# Binding an Acinetobacter transposase with a minibinder

The target is a transposase from Acinetobacter, or possibly one domain of it.

Target sequence: MNNKEFVKELINTVSDEYIDTYQQIYSSTLIDNKIKKDPYWFDALTFYQSLSQKDKETLFKIIKQTTIDSTSTILGIIDGPVSLNQISGDFTLTYTENEKTIILNGDLQDEFLTQITERNSSQ

Starting minibinder: MLSPERRAEVARELSRAAREYEEIRKMGKGEKKEAERRLFREAAERLNVLPEDVAALAFEQSMFLPSDERIAFVFGMVKAVRELQQ

This is the structural model for those sequences.
């Protein structure tokens, strides 16, 4: 495992698999009496079902972009360029496999942004 | 696409898995990680379905869980099913 491989699998998870799972929930979940008792999910599913197909597509473009931007910010916090209020120390993300440990962070945000740009340029 | 009978079977297995997940959430922090991994792997093996057939059913069958735990259960099940297809 190196940082390029970690970032690749992170992007696949958050921008592809997670987004696909949410799309299936929103597209396929029936609004029944159990859902009507969940104020958030009742509102969310009712709103989604009221949208045109074009607006549903736009909504998920927004969700995906927000997910990517939030993930980038988190990686920047772990690497150091993005500060947290009242925290002056450094963070270290380590990866351990078979009792071997490496330091994984330092360039995670830069690698993430590079790979996102490459994916957006591909057809 | 699942037949109505197959869909009902999958829903029952997901309901059982969601109940087991609820019990695992009550465990101590050190015990949860391996128990969750085992639960998802074993449930996915019994389901023998595609990831697109699981997400909504898993969501529906876990409605008794708080929303954040429900989503974690759904993602865990979908990921385990996907891993078996690879």
């Amino acid at each position: 495992m190196n940082n390029k491989e970690f970032v690749k699998e992170l992007i696949n998870t958050v921008s592809d698999e997670y987004i696909d799972t949410y799309q299936q929930i929103y597209s396929s979940t029936l609004i029944d009496n159990k859902i009507k008792k969940d104020p958030y999910w009742f509102d969310a599913l009712t709103f989604y079902q009221s949208l045109s197909q074009k607006d549903k597509e736009t909504l998920f473009k927004i969700i995906k972009q927000t997910t990517i931007d939030s993930t980038s910010t988190i990686l920047g916090i772990i690497d150091g360029p993005v500060s947290l209020n009242q925290i002056s120390g450094d963070f270290t993300l380590t990866y351990t496999e078979n009792e071997k440990t490496i330091i994984l962070n330092g360039d995670l945000q830069d690698e993430f942004l590079t790979q996102i740009t490459e994916r957006n340029s591909s057809q | 696409m699942l037949s109505p009978e197959r869909r009902a079977e999958v829903a029952r297995e997901l309901s059982r898995a969601a109940r087991e997940y609820e019990e695992i959430r009550k465990m101590g922090k050190g015990e949860k990680k391996e128990a969750e991994r085992r639960l998802f792997r074993e449930a996915a093996e019994r389901l023998n379905v595609l990831p697109e057939d699981v997400a909504a059913l898993a969501f529906e069958q876990s409605m008794f869980l708080p929303s954040d735990e429900r989503i974690a259960f759904v993602f865990g099940m979908v990921k385990a099913v996907r891993e078996l297809q690879q």

All structures and binding effects described here are predicted by computation, and none has been measured in the laboratory.

## Helix 3 and the target's S28 to L30 stretch

The first trial makes the edit A56G in helix 3 of the binder, and the result is level with the starting design by the score. Alanine rests against the target's S28, whereas glycine, with no side chain, makes a backbone hydrogen bond to it. The binder's E60 also picks up contacts with the target's L30 and K34, and its V74 reaches the target's I25. These additions bring no net benefit, so the starting design remains the current lead.

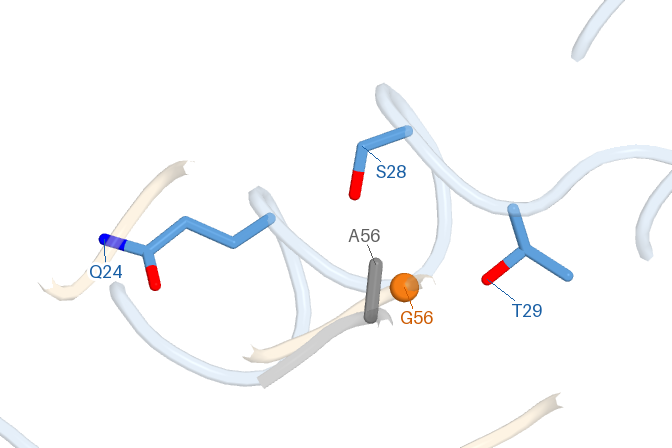
A56G is shown near the target's Q24, S28 and T29, with the old side chain in gray, the new one in orange and target residues in blue. Here and below, any dashes link polar atoms that lie close in one sampled model; some don't hold up in repeat predictions, and the text doesn't count them.

A56G/E60Q comes next and is superior by the score. G56 again bonds to the target's S28 through the backbone. Glutamine at 60, also in helix 3, keeps the glutamate's hydrogen bond to the backbone of the target's L30 and lies against that residue too. Elsewhere the binder's F59 and V74 gain contact with the target's I35 and I25, respectively, while its S67 loses a hydrogen bond to the target's W41.

Since A56G alone changes little, the gain probably comes from E60Q, at least alongside glycine. A neutral amide may be easier to accommodate than a carboxylate near the target's acidic D32. Both edits enter the current lead.

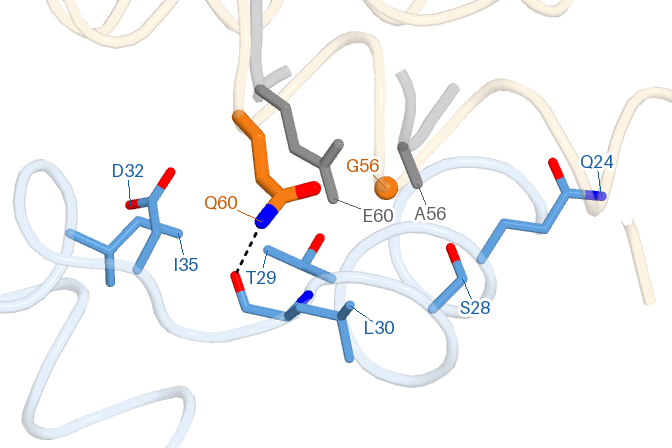
E60Q and A56G are shown with the target's Q24, S28, T29, L30, D32 and I35.

Q60N is expected to help, and it is carried forward. Asparagine offers the same amide on a side chain one carbon shorter, and it both touches the target's L30 and bonds to its backbone, as glutamine does. The contacts therefore do not explain the gain. One possibility is that the shorter chain gives up less freedom of movement in making the same bond.

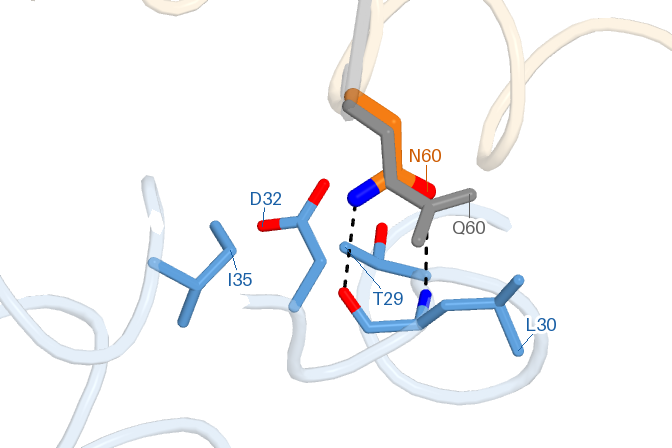
Q60N is shown beside the target's T29, L30, D32 and I35.

## The patch around the target's I35 and W41

With G56S/F59V, both in helix 3, the design is far inferior by the score. Serine touches the target's S28 and T29 but lacks glycine's backbone hydrogen bond. The phenylalanine at 59 spans the target's I25, T29, I35 and W41, while valine reaches only the first two. The binder's A55, N60 and V74 also lose packing against the target's Q24, L30 and I25, respectively. Removing a large ring from a mostly nonpolar patch is a plausible cause, although the serine may share the blame. Neither edit is kept.

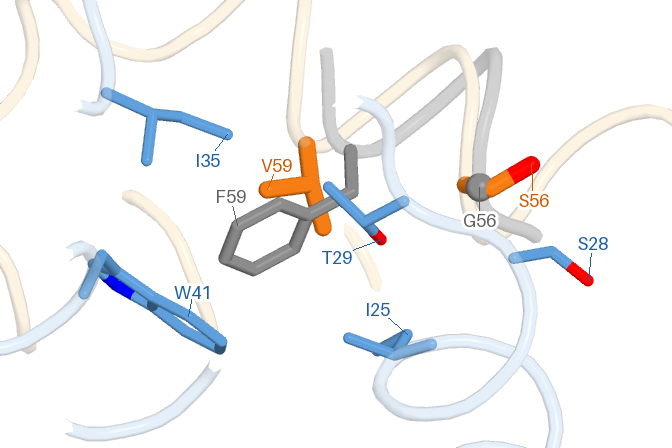
F59V and G56S are shown with the target's I25, S28, T29, I35 and W41.

The pair F59L/M63L is expected to hurt, and the current lead stands. Leucine at 59 holds on to the target's T29 and W41 but misses I25 and I35. In the binder loop that follows helix 3, leucine at 63 retains methionine's contacts with the target's K34 and I35 and drops the one with D38. The binder's I71 and F75 also rearrange their contacts. The two edits cannot be separated, but once more a smaller residue at 59 covers less of the patch.

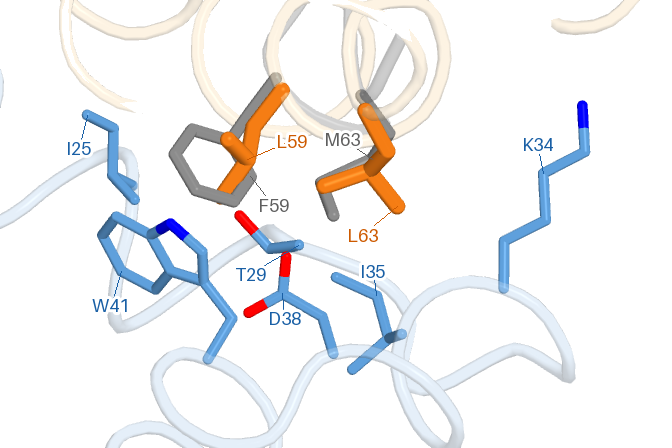
F59L and M63L are shown among the target's I25, T29, K34, I35, D38 and W41.

## Helix 4 away from the target

M77I leaves the design essentially unchanged by the score. Neither methionine nor isoleucine at this helix 4 position makes lasting contact with the target, which probably explains why exchanging one nonpolar residue for another matters so little. The current lead keeps M77.

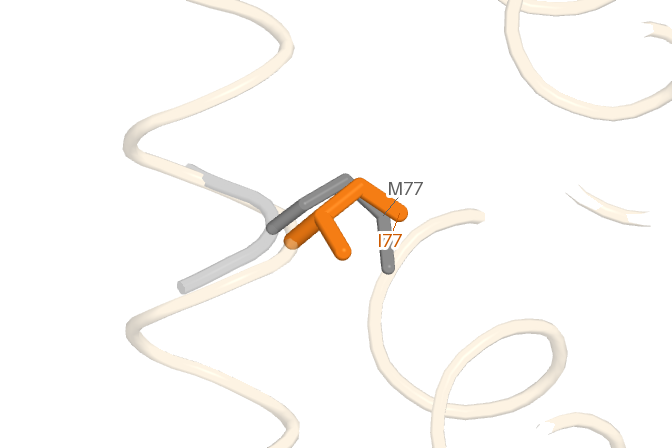
M77I is shown with no target residue near enough to draw.

L84V, near the end of the same helix, is expected neither to help nor to hurt. Like the leucine it replaces, valine has no persistent partner on the target, so the lost carbon removes no interface contact. The edit is not adopted.

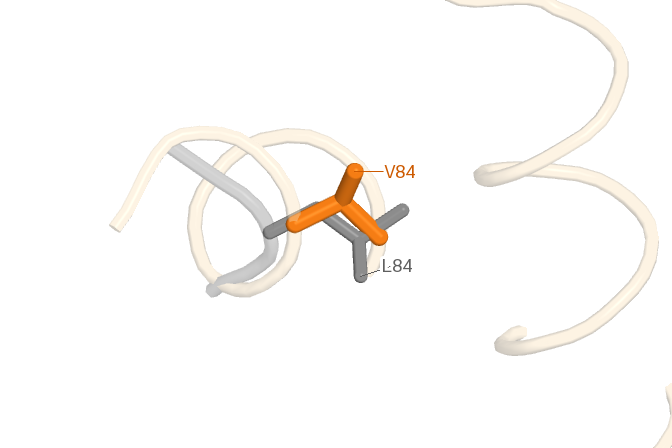
L84V is shown without target residues, as none lies close enough.

## The binder's aromatic contacts

F59Y is inferior by the score. Tyrosine preserves phenylalanine's contacts with the target's I25, T29, I35 and W41, and even adds a hydrogen bond to W41, so lost contacts cannot account for the result. A hydroxyl must shed water to enter a nonpolar site, and the new bond may not repay that cost, or the extra atom may crowd the fit. F59 stays, and the variants together suggest that this patch prefers a large ring with no polar group.

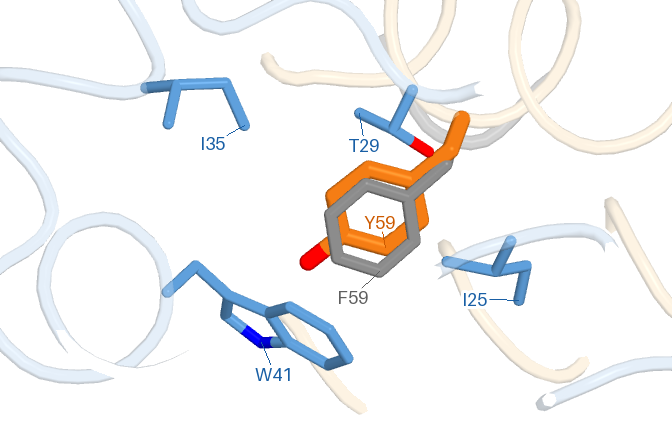
F59Y is shown against the target's I25, T29, I35 and W41.

For F75L, in helix 4, the score shows no real difference. Phenylalanine lies against the target's E17 and Y18, and leucine touches both as well as T21. Unlike position 59, this site appears to get no particular benefit from an aromatic ring. The current lead is unchanged.

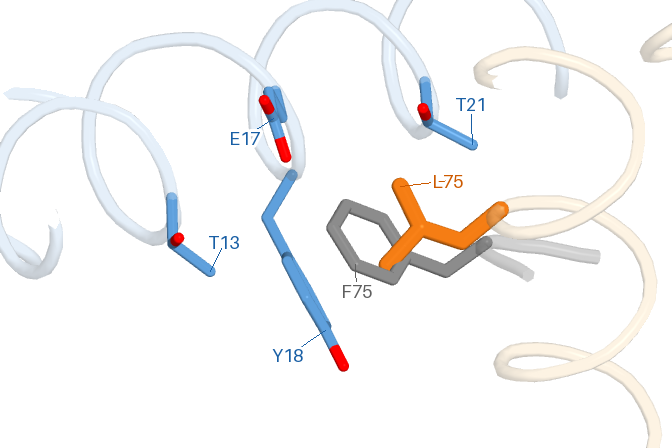
F75L is shown with the target's T13, E17, Y18 and T21.

## Helices 3 and 4 along the target's E17 to L30 surface

N60Q/V74T is expected to hurt greatly and is discarded. Glutamine keeps both interactions with the target's L30 and adds a hydrogen bond to its D32. Threonine at 74, in helix 4, still touches the target's I25, but the binder's F59 loses the target's I35. Returning to glutamine undoes an earlier gain, which likely explains part of the drop. Threonine may add to it by putting a hydroxyl where valine offers a methyl group to a nonpolar neighbour.

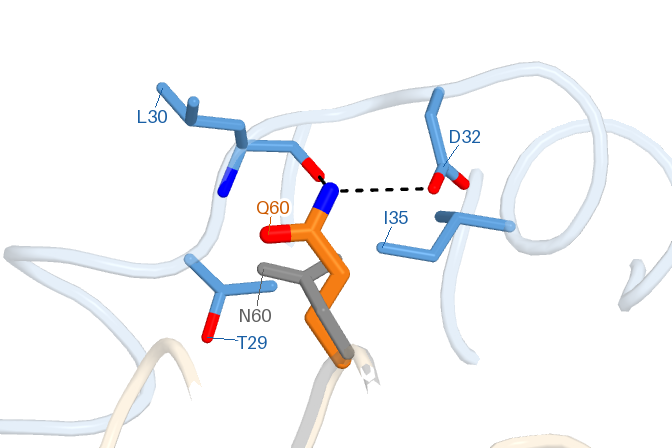
N60Q is shown near the target's T29, L30, D32 and I35.

The single edit F75N is superior by the score and joins the current lead. Phenylalanine only leans on the target's E17 and Y18. Asparagine touches these two and T21, and forms hydrogen bonds to E17 and T21. Nearby, the binder's I71 gains the target's Y18, its V74 gains the target's T21, and its R82 forms a salt bridge with the target's D20. Because leucine also reaches T21 without benefit, the advantage probably lies in a compact amide that can bond to polar partners and let helix 4 settle against the target.

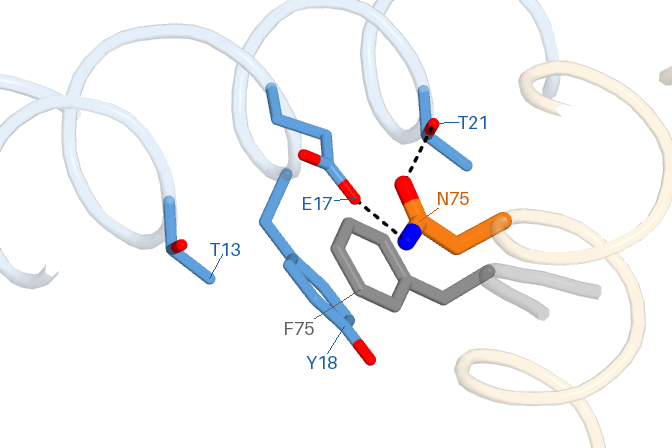
F75N is shown beside the target's T13, E17, Y18 and T21.

By the score, F59L/K79R is inferior, and neither edit is retained. Leucine again gives up the target's I25 and I35. Arginine at 79, in helix 4, keeps lysine's salt bridge to the target's E17 but not its packing there. The binder's N75 and V74 lose their links to the target's T21, and its S67 no longer bonds to the target's W41. New contacts, from the binder's M63 to the target's W41 and from its R70 to the target's D38, evidently do not compensate. The result fits a preference for phenylalanine at 59, though it does not clear the arginine.

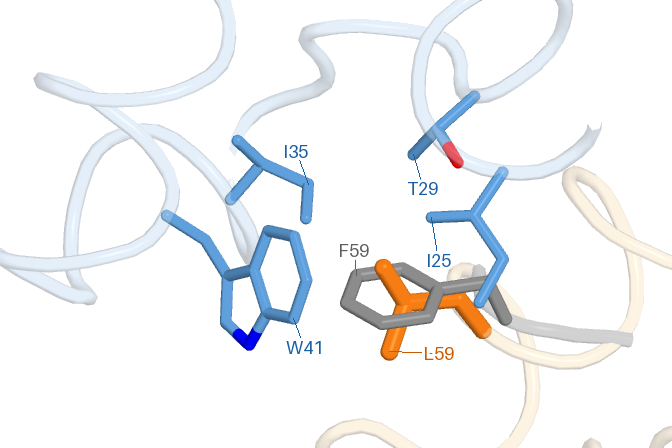
F59L is shown with the target's I25, T29, I35 and W41.

A55H/I71V is expected to hurt and is set aside. Histidine at 55, in helix 3, touches the target's Q24 just as alanine does, so its bulk brings no new partner. In helix 4, isoleucine at 71 meets three aromatic target residues, Y18, Y22 and W41. The shorter valine keeps the tyrosines but trades W41 for I25. Losing the tryptophan may be costly, although either edit could be responsible.

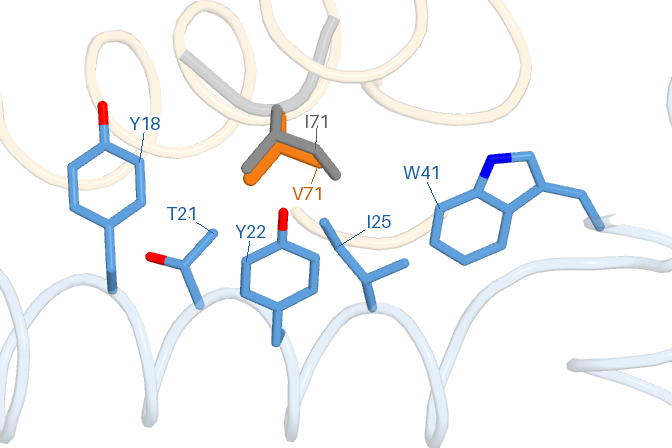
I71V is shown among the target's Y18, T21, Y22, I25 and W41.

Changing the binder by N60L gives an inferior design by the score. Leucine resembles asparagine in shape, but its side chain cannot form hydrogen bonds. It leaves the target's L30 and rests on T29 and I35 instead, while the binder's S67 and I71 both lose the target's W41. This single edit suggests that nonpolar packing is a poor substitute for the bond to the target's backbone. N60 remains.

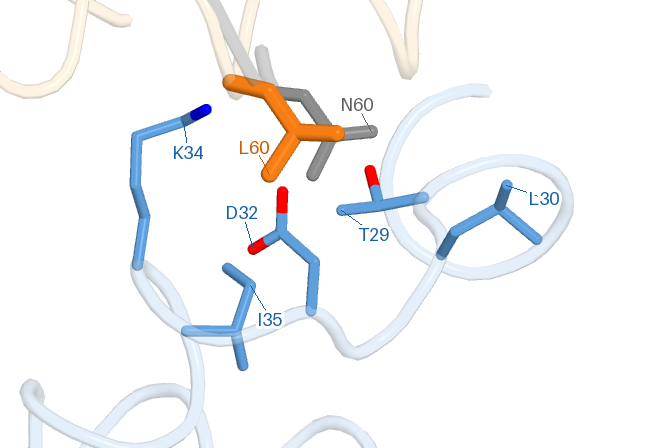
N60L is shown with the target's T29, L30, D32, K34 and I35.

Q61E/N75F is expected to hurt, so the current lead holds. Position 61, in helix 3, has no consistent target contact as either residue. Phenylalanine at 75 sits against the target's Y18, T21 and Y22, without asparagine's hydrogen bonds to E17 and T21. The contacts that the binder's I71, V74 and R82 gain with asparagine also disappear, although its R70 and V78 find partners in the target's D38 and T21. Reversing F75N is the likelier cause.

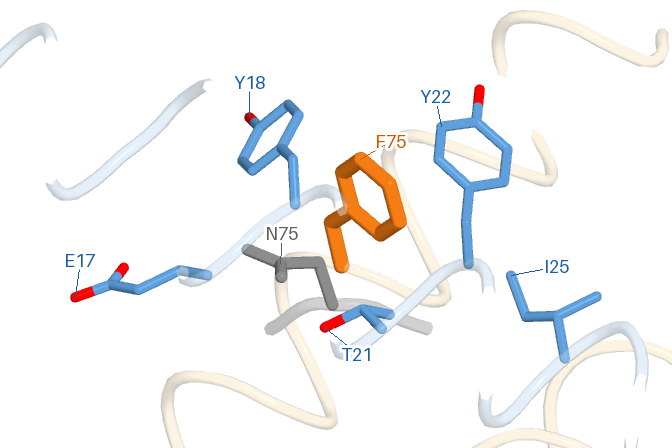
N75F is shown against the target's E17, Y18, T21, Y22 and I25.

N60Q/I71M proves far inferior by the score and is dropped. In the current lead, N60 bonds to the backbone of the target's L30, and I71 fits against its Y18, Y22 and W41. The edited binder has no reliably predicted placement on the target, so its contacts cannot be described. Glutamine already trails asparagine at 60, and a long, flexible methionine may fit the aromatic cluster less well than branched isoleucine, but that is conjecture.

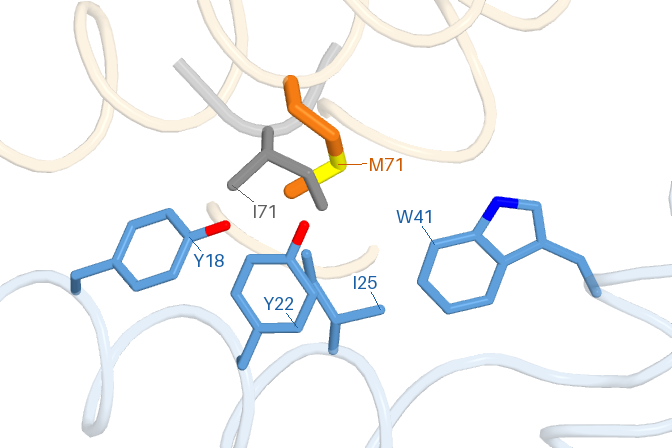
I71M is shown with the target's Y18, Y22, I25 and W41.

## Polar positions on helices 3 and 4

On its own, Q61E is expected to make little difference and is not taken up. Neither glutamine nor glutamate engages the target steadily, and the added negative charge seems to be tolerated. This supports attributing the earlier Q61E/N75F loss to position 75.

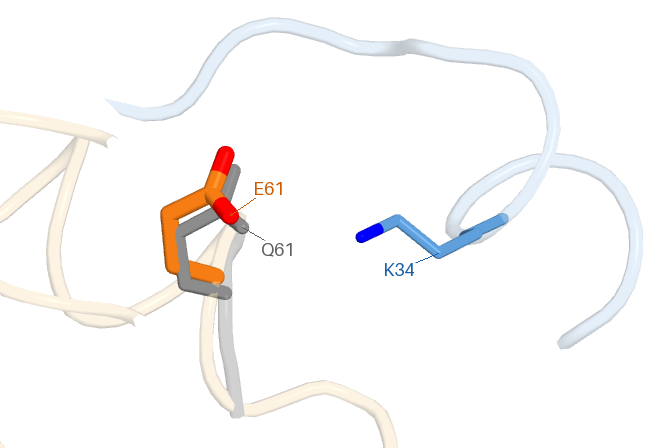
Q61E is shown near the target's K34.

The trial of N75T/K79H, both in helix 4, yields a design that is inferior by the score. Threonine still touches the target's E17 and Y18 but loses T21 and both of asparagine's hydrogen bonds, so polarity alone does not reproduce the amide's contacts. Histidine, usually uncharged at neutral pH, touches the target's E17 and offers a hydrogen bond in place of lysine's salt bridge. The binder's S67 and I71 also lose the target's W41. Both edits plausibly weaken the hold around E17, and neither is kept.

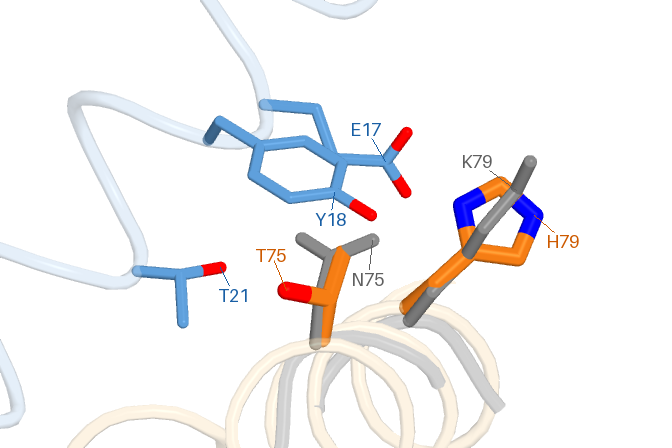
N75T and K79H are shown with the target's E17, Y18 and T21.

## What this target wants from a binder

The best design overall carries A56G/E60N/F75N relative to the start. It is far superior to the starting design by the score, and its interface is predicted with confidence.

Final minibinder: MLSPERRAEVARELSRAAREYEEIRKMGKGEKKEAERRLFREAAERLNVLPEDVAGLAFNQSMFLPSDERIAFVNGMVKAVRELQQ

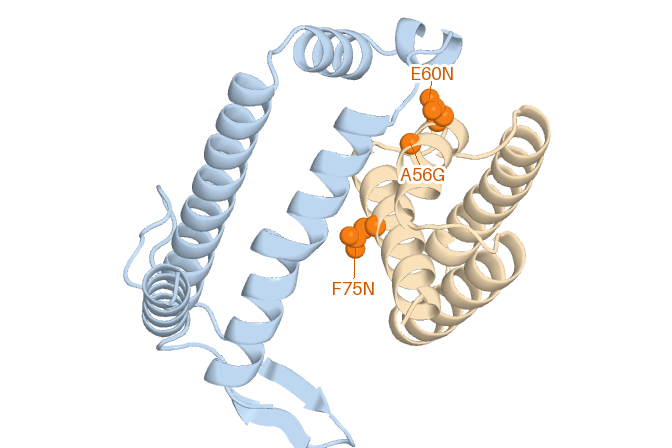
The whole final complex is shown with the target in pale blue, the binder in pale orange and the side chains that differ from the start as orange spheres.

The predictions favor a nonpolar centre flanked by short amides. In the centre, the binder's F59 covers the target's I25, T29, I35 and W41, its I71 meets Y18, Y22 and W41, and its V74 lies against T21 and I25. Tyrosine at 59 is disfavored on its own. Smaller residues at 59, valine or methionine at 71 and threonine at 74 also warrant caution, though they are tested only in pairs of edits.

On the flanks, the clearest support is for asparagine at binder position 60, bonding to the backbone of the target's L30, and at 75, bonding to the target's E17 and T21. Leucine and the longer polar side chains are less favored at 60, and a large nonpolar residue at 75 forgoes the hydrogen bonds.

The binder's K79 and R82 supply positive charges opposite the target's E17 and D20, while its M63 and S67 add contacts around the target's I35 and W41, though their separate contributions are untested. Glycine and alanine fare alike at binder position 56, and the edits tried at 61, 77 and 84 matter little. Throughout, the predictions favor side chains that match the size and polarity of their site, and an extra hydrogen bond is no guarantee of a better design.